# Mutating a nanobody against a HicB-like antitoxin protein

The target is a HicB-like antitoxin domain-containing protein from the Microgenomates group, and the sequence shown may be one domain of it.

Target sequence: MKLYKFTTVFIPEGDEPDAYYVDVPALPEVATGGDSLAEARFMAQDALELVVLSRLEEGESIPSDKKPRRVPKGAVVEEILITVAHEVKSSPLTPDVKATFA

Starting nanobody (VHH) sequence: QVKLQESGGGLVQPGESLTLSCAVSVRGFRFFIYGWYRQAPGKQREMVASIAANGAATYLDSVKGRFTVSRDNTKNTVKLQMNSLKPEDTAIYYCNALRASGGKWEQYWGQGTQVTVSS

In silico complex, binder last:
Amino acid sequence: MKLYKFTTVFIPEGDEPDAYYVDVPALPEVATGGDSLAEARFMAQDALELVVLSRLEEGESIPSDKKPRRVPKGAVVEEILITVAHEVKSSPLTPDVKATFA
Amino acid sequence: QVKLQESGGGLVQPGESLTLSCAVSVRGFRFFIYGWYRQAPGKQREMVASIAANGAATYLDSVKGRFTVSRDNTKNTVKLQMNSLKPEDTAIYYCNALRASGGKWEQYWGQGTQVTVSS
Repeated sequence: MKLYKFTTVFIPEGDEPDAYYVDVPALPEVATGGDSLAEARFMAQDALELVVLSRLEEGESIPSDKKPRRVPKGAVVEEILITVAHEVKSSPLTPDVKATFA
Repeated sequence: QVKLQESGGGLVQPGESLTLSCAVSVRGFRFFIYGWYRQAPGKQREMVASIAANGAATYLDSVKGRFTVSRDNTKNTVKLQMNSLKPEDTAIYYCNALRASGGKWEQYWGQGTQVTVSS
């Protein structure tokens, strides 16, 4: 089990009242959001765990944290802490993304 | 729900350019990564280009420098500019939307648009 920390930017969606989308500068594949800041926080933590696990199962490196270059107006910046347990035998989660062609 | 509709495919000669467009009907357009995939006859579908919410783009090595992916967050569209087209680029091109939700990847596909590069 390892601990990871990533700077996470919650940005007003603009078209939906109170909605936020999520940007993680170190992990661009984090794509999620919520209809409130509280929901977006929950979704961000969940997405970070999935993304880190996916990279580990693919044998990819986990980058160092990265600060946003620019913080949009109304955005909330937080550091999100996650824990991930990774074992070589866990296999099915990643093949579905790769096996969209099978 | 999420709906993706590609347009802009066609028949062109080698060296010519095409612009593919993907109209996305979704709540929370910015919640997704968008991508372009292609599939030639008898081949596996492959990722051609991907663009994150922050504008970061990733490309298949064989198209780097020739193809550019972009997204317009006001018009809810994703575009693929394809320059210097080669016969090897002949394929059906699919728009893809991807996000993380509920501990899993959610993925949506368009119906595809044919690109044919023929001498």

The site combines strands and loops around target Tyr21, Asp23 and Thr32 with a helical surface bearing target Asp46, Leo50 and Val51. The binder's first two recognition loops, CDR1 and CDR2, cover the former region, while CDR3 extends onto the helix. Binder Phe31 and Ala100 form backbone-to-backbone hydrogen bonds with target Thr32 and Ala31, respectively.

All structures and binding outcomes here are computed predictions, not experimental measurements. Numbering is sequential along each chain and follows no antibody scheme. Every mutation is in the binder, and each candidate is made from and compared with the running best, initially the starting nanobody.

## 1. Asn54Asp and Trp105Gly

Binder Asn54, in CDR2, hydrogen-bonds to target Asp23. Binder Trp105, in CDR3, rests against target Leo50, Val51 and Val97 and hydrogen-bonds to target Ser54. Predicted affinity decreases sharply, and the candidate has no reliable modelled placement. Aspartate probably brings charge repulsion while glycine removes hydrophobic packing, but this pair cannot separate the effects.

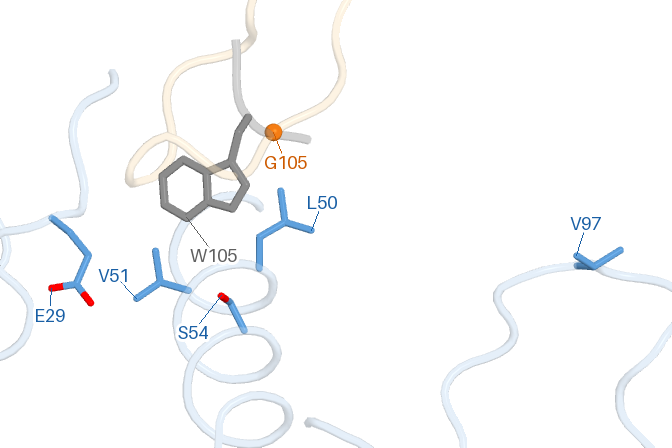
Trp105Gly near target Leo50, Val51 and Ser54, with the old side chain gray, the new residue orange and target residues blue. The close-ups each come from a single predicted structure, whose polar contacts are dashed; some don't hold up in repeat predictions, and the text doesn't count them.

## 2. Arg30Ile and Asn54Tyr

In CDR1, binder Arg30 lies against target Tyr21 and hydrogen-bonds to it, as binder Asn54 does with target Asp23. This candidate is a poorer predicted binder. Its position on the target is uncertain, so lost hydrogen bonding and crowding by the new tyrosine are only possible explanations.

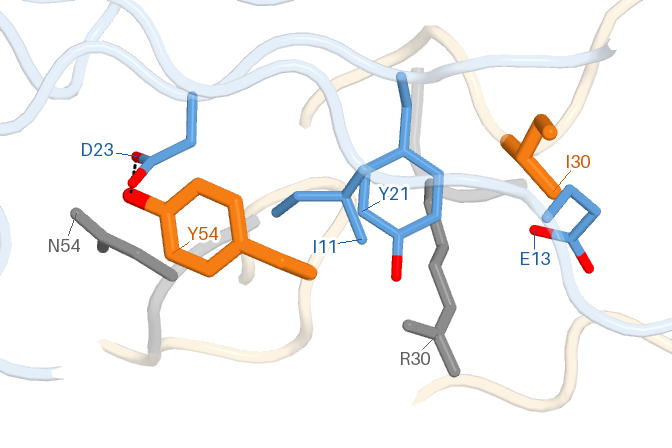
Arg30Ile and Asn54Tyr with target Ile11, Glu13, Tyr21 and Asp23.

## 3. Arg27Leu

Binder Arg27, in CDR1, forms a salt bridge with target Asp35. Leucine here is expected to hurt. No dependable bound structure emerges, but a neutral hydrocarbon side chain cannot pair with a carboxylate, which suggests that the positive charge is useful.

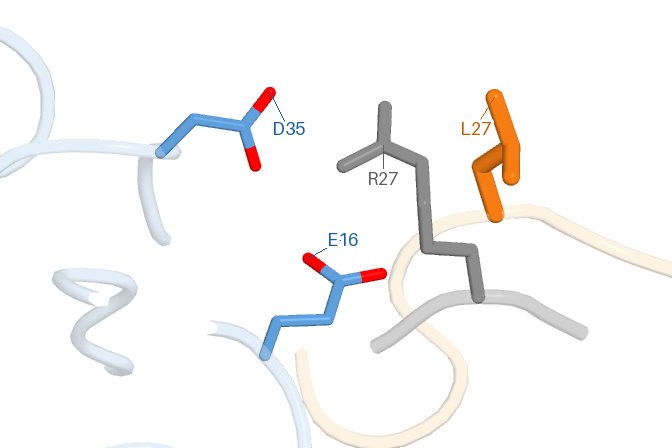
Arg27Leu with target Glu16 and Asp35.

## 4. Gly102Tyr

Binder Gly102, in CDR3, hydrogen-bonds through its backbone to target Asp46. With tyrosine, the candidate is expected to be a much stronger binder. The backbone bond survives, and the new ring lies against target Phe42 and Met43. Covering this hydrophobic patch, which glycine has no side chain to reach, probably explains the gain. Gly102Tyr is carried forward in the running best.

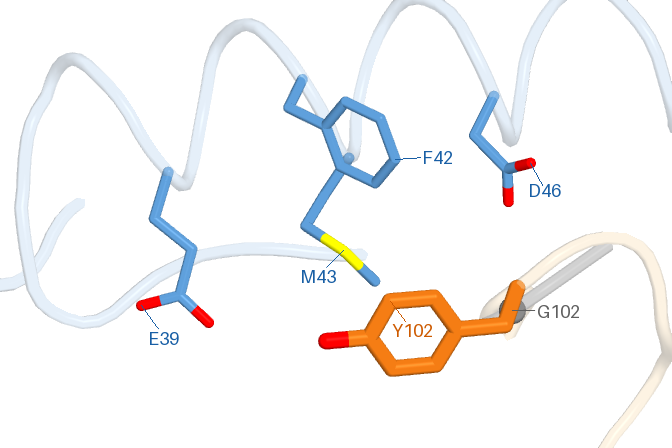
Gly102Tyr with target Phe42, Met43 and Asp46.

## 5. Phe31Leu and Ser50Lys

Binder Phe31, in CDR1, touches target Glu13, Tyr21, Thr32, Gly33 and Gly34, while binder Ser50, in CDR2, has no consistent partner. Predicted affinity decreases.

Leucine retains only packing against target Thr32. Lysine hydrogen-bonds to the backbone of target Lys98 and Thr100 and meets target Phe101. Other contacts appear, including a salt bridge from binder Arg45 to target Asp96, but CDR2 loses its packing against target Tyr21 and its bond to Asp23. The binder may be shifting unfavorably, through either mutation or both.

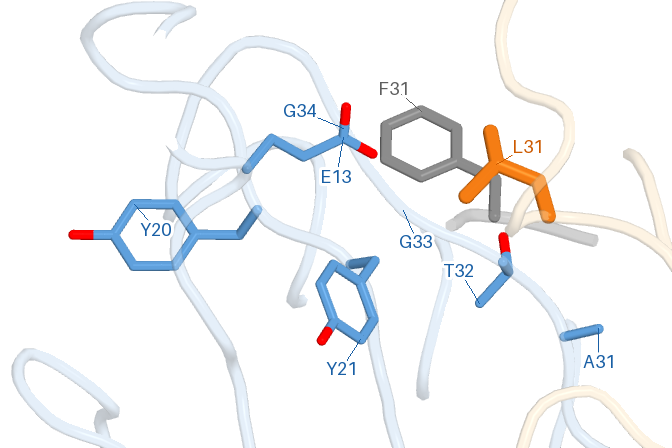
Phe31Leu with target Tyr21, Thr32, Gly33 and Gly34.

## 6. Phe31Asn and Ala52Met

Binder Phe31 spans target Tyr21 and the Thr32 loop, and binder Ala52, in CDR2, just grazes target Pro28. Together the mutations are expected to hurt. Methionine makes fuller contact with that proline, but asparagine touches only target Thr32, and the same CDR2 contacts with target Tyr21 and Asp23 disappear. A small polar side chain may cover the loop poorly, although its effect is not isolated.

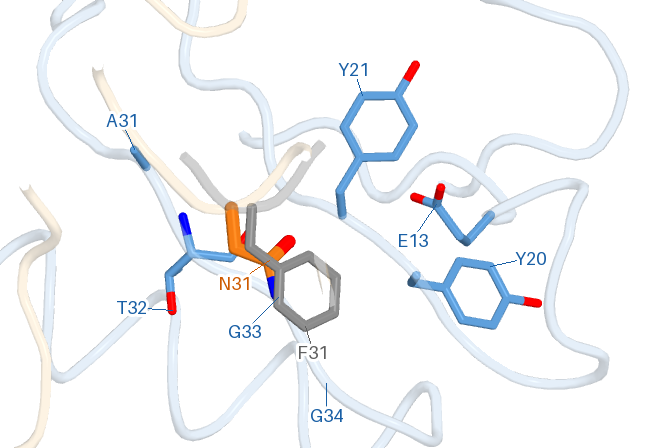
Phe31Asn with target Tyr21, Thr32, Gly33 and Gly34.

## 7. Trp105Phe

In the running best, binder Trp105 contacts target Leo50, Val51 and Phe101 and hydrogen-bonds to target Ser54. Predicted affinity is about the same with phenylalanine. The smaller ring loses the hydrogen bond but sits against target Leo50, Val51 and Ser54, while binder Arg30 gains polar contacts with target Glu13 and Asp15. Covering the helix may matter more than the bond. The running best keeps tryptophan.

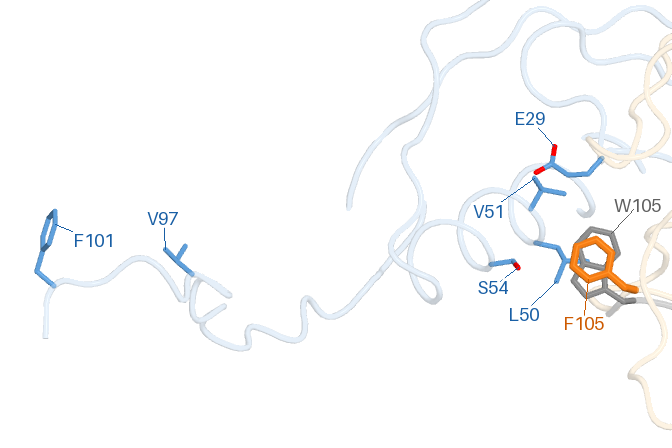
Trp105Phe with target Leo50, Val51, Ser54 and Phe101.

## 8. Arg27Ser and Tyr102Ile

Binder Arg27 touches target Glu16 and pairs with Asp35, and binder Tyr102 covers target Phe42 and Met43. The candidate is expected to be a weaker binder. Isoleucine keeps the tyrosine's partners, whereas serine makes no lasting contact. The missing salt bridge is the likelier cause, in line with candidate 3, though isoleucine may contribute.

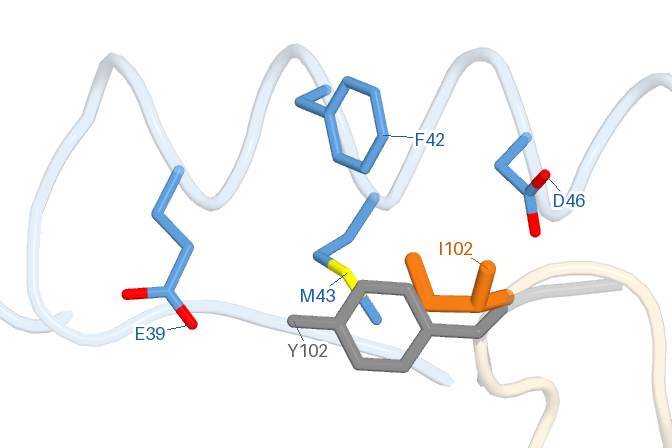
Tyr102Ile with target Phe42, Met43 and Asp46.

## 9. Tyr102His

Binder Tyr102 lays its ring against target Phe42 and Met43. Histidine leaves predicted affinity essentially unchanged. It keeps the contact with target Met43 and the backbone bond to Asp46, so a smaller ring seems sufficient even without reaching target Phe42. Tyrosine stays in the running best.

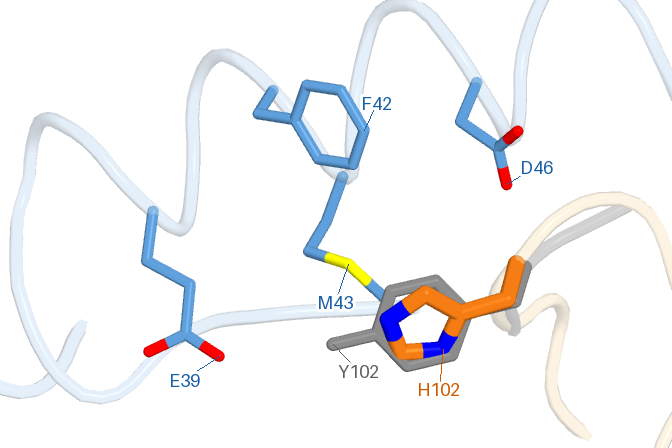
Tyr102His with target Phe42, Met43 and Asp46.

## 10. Phe32Leu

Binder Phe32, in CDR1, only brushes target Ala31. The leucine variant is a far poorer predicted binder. It makes the same marginal contact, so the contacts do not explain the result. One possibility is that a large aromatic side chain supports the shape of CDR1.

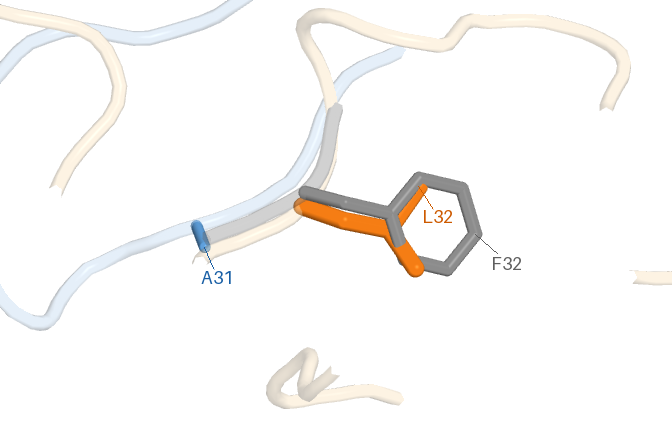
Phe32Leu with target Ala31.

## 11. Leu98Tyr

Binder Leu98, in CDR3, leans on target Phe101. Tyrosine is expected to make little difference, and it is not kept. It skims target Glu29, Ala31 and Phe101. Binder Arg30 gains polar contacts with target Glu13 and Asp15 while binder Trp105 loses its bond to target Ser54, changes that may offset each other.

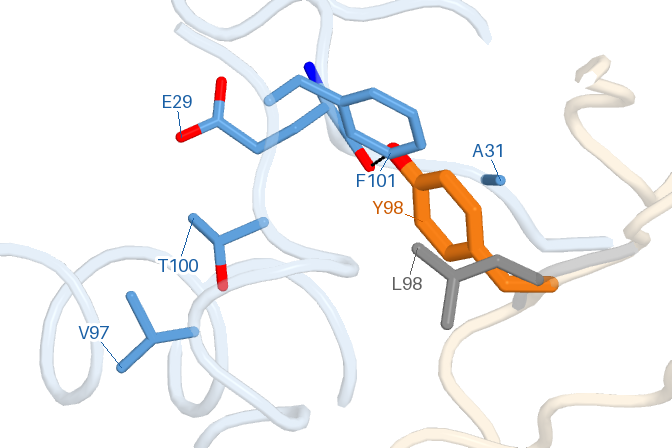
Leu98Tyr with target Glu29, Ala31 and Phe101.

## 12. Phe32Trp and Ser50Gly

Binder Phe32 lightly touches target Ala31, and binder Ser50 has no regular contact. Predicted affinity holds about level, leaving the running best unchanged. Tryptophan and glycine only graze target Ala31 and Phe101, respectively, while binder Ala52 and Thr58 settle against target Pro28 and Phe101. Set beside candidate 10, this fits a need for an aromatic residue at binder position 32, although the second mutation could mask a cost.

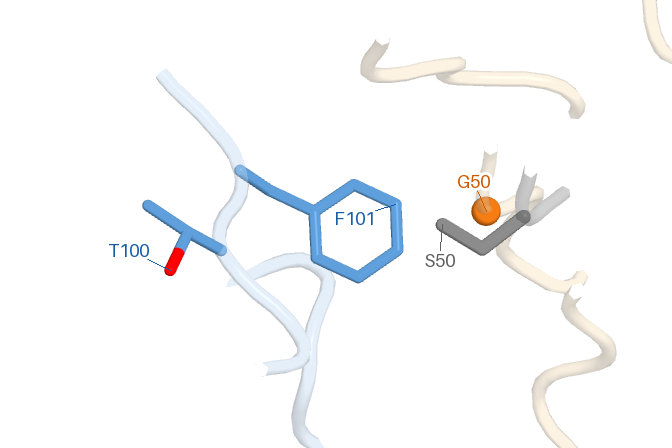
Ser50Gly with target Thr100 and Phe101.

## 13. Tyr102Ser

Binder Tyr102 meets target Phe42 and Met43 with its side chain and target Asp46 with its backbone. Predicted affinity decreases with serine. Only the backbone bond remains, as with the original glycine, which supports the inference that side-chain packing supplies the benefit here.

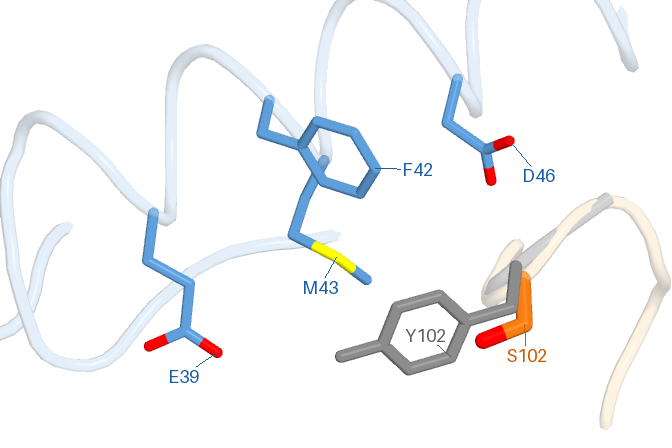
Tyr102Ser with target Phe42, Met43 and Asp46.

## 14. Leu98Ala

Binder Leu98 contacts target Phe101. The alanine variant is a comparable predicted binder and is not carried forward. Alanine scarcely reaches target Ala31, and some contacts elsewhere lapse, including the bond to target Ser54, while binder Arg30 gains a bond to the backbone of target Glu13. With both larger and smaller replacements tolerated, leucine's packing probably contributes little.

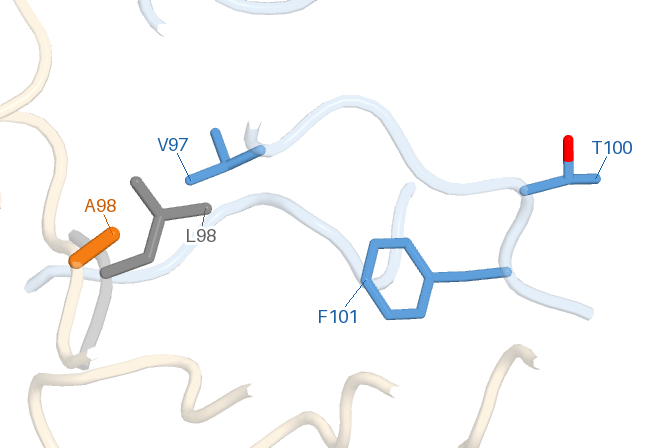
Leu98Ala with target Val97, Thr100 and Phe101.

## 15. Phe31Ile

Binder Phe31 lies across target Glu13, Tyr21 and Thr32 through Gly34. Isoleucine is expected to bind about as well, and the running best stays as it is. The new side chain touches target Thr32 and Gly33. Binder Ala52 and Ala56 gain packing against target Pro28, and binder Arg99 hydrogen-bonds to target Thr32. These gains may compensate for the smaller footprint, so a ring does not appear essential here.

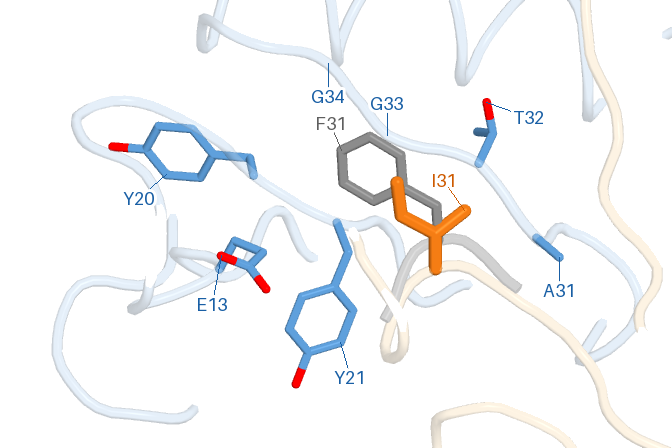
Phe31Ile with target Tyr21, Thr32, Gly33 and Gly34.

## 16. Asn54Asp

Binder Asn54 touches and hydrogen-bonds to target Asp23. This mutation is expected to hurt. Aspartate has nearly the same shape, but it lacks the amide donor and puts a negative charge beside another, making repulsion a likely cause. The larger loss in candidate 1 suggests that Trp105Gly carries its own cost, though that candidate has a different parent.

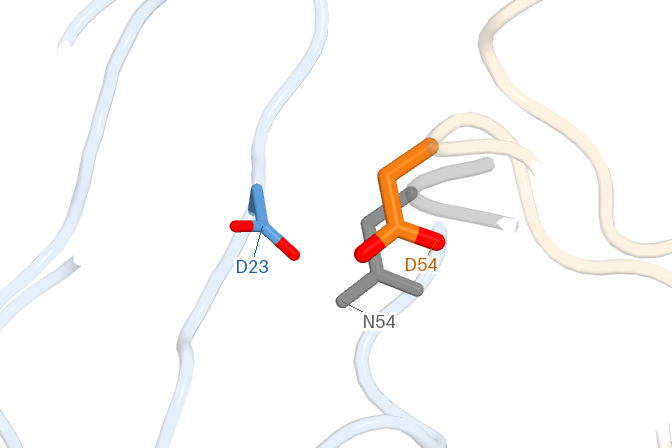
Asn54Asp with target Asp23.

## 17. Phe31Leu and Asn54Leu

Binder Phe31 covers target Tyr21 and the Thr32 loop, and binder Asn54 bonds to target Asp23. This candidate is expected to be a much weaker binder, and it cannot be placed on the target with confidence. Reduced loop packing and a nonpolar group beside a carboxylate may both contribute, in unknown shares.

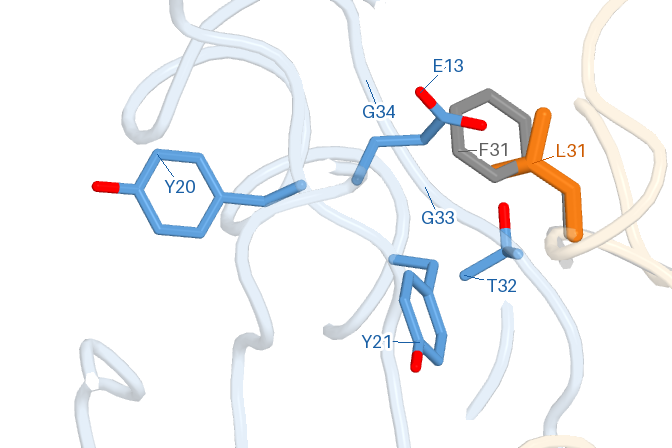
Phe31Leu with target Glu13, Tyr21, Thr32 and Gly33.

## 18. Phe29Ser and Ser50Pro

Binder Phe29, in CDR1, makes glancing contact with target Glu13, while binder Ser50 lacks a stable partner. The result is a poorer predicted binder. Serine still grazes target Glu13, proline meets target Ala99 and Phe101, and further packing appears at target Pro28. These contacts do not account for the loss. Proline might strain the binder's backbone, or removing the ring might loosen CDR1.

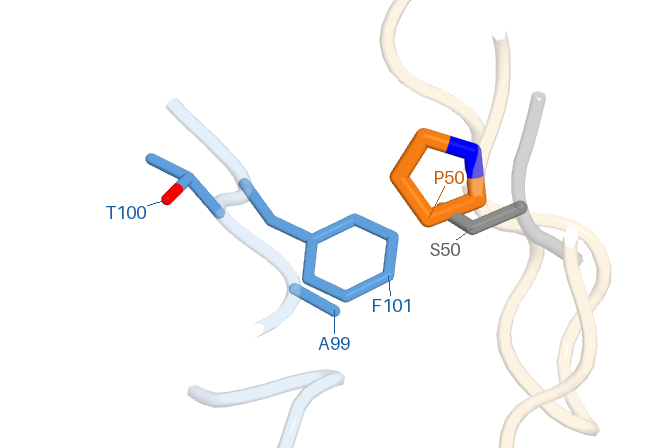
Ser50Pro with target Ala99, Thr100 and Phe101.

## 19. Arg30Asn and Ile33Leu

In CDR1, binder Arg30 touches and hydrogen-bonds to target Tyr21, and binder Ile33 contacts target Glu29, Ala31 and Phe101. Predicted affinity increases. Asparagine still rests against target Tyr21 but now hydrogen-bonds to target Glu13 through both side chain and backbone. Leucine touches only target Glu29. The new bonds plausibly anchor CDR1, although neither mutation is tested alone. Both enter the running best.

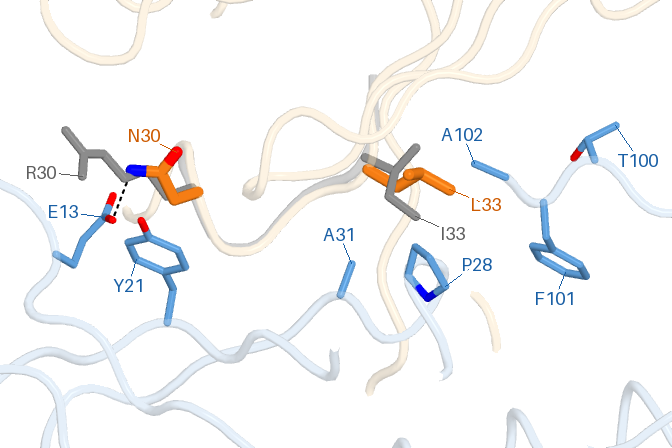
Arg30Asn and Ile33Leu with target Glu13, Tyr21, Ala31 and Phe101.

## The overall best design

Candidate 19 is the overall best. It carries Arg30Asn, Ile33Leu and Gly102Tyr, has a confidently modelled interface, and is a far better predicted binder than the starting nanobody.

Final sequence: QVKLQESGGGLVQPGESLTLSCAVSVRGFNFFLYGWYRQAPGKQREMVASIAANGAATYLDSVKGRFTVSRDNTKNTVKLQMNSLKPEDTAIYYCNALRASYGKWEQYWGQGTQVTVSS

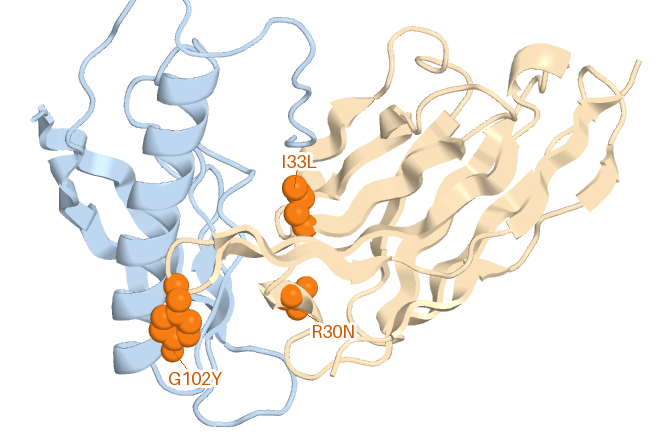
The final complex, with the target pale blue, the binder pale orange and side chains that differ from the start as orange spheres.

## What this target wants from a binder

Along the helix, the predictions favor a ring at binder position 102, over target Met43 and Phe42. Tyrosine and histidine fare similarly, while glycine and serine fall short. Binder position 105 suits tryptophan or phenylalanine against target Leo50 and Val51. The best design also retains CDR3's backbone bonds to target Ala31, Thr32 and Asp46.

At the acidic residues, the predictions favor positive charge or hydrogen-bond donors: binder Arg27 for target Glu16 and Asp35, binder Asn54 for target Asp23, and binder Asn30, introduced together with Leu33, for target Glu13. Binder position 31 accepts phenylalanine or isoleucine over target Thr32 and Gly33. Binder position 32 appears to prefer an aromatic residue despite its slight contact, whereas position 98 is permissive.

The predictions argue against removing the binder's charge at position 27, placing an acid at 54 or using leucine at 32. Leucine or asparagine at 31, leucine or tyrosine at 54, lysine or proline at 50, and glycine at 105 also warrant caution, although each appears only alongside another mutation.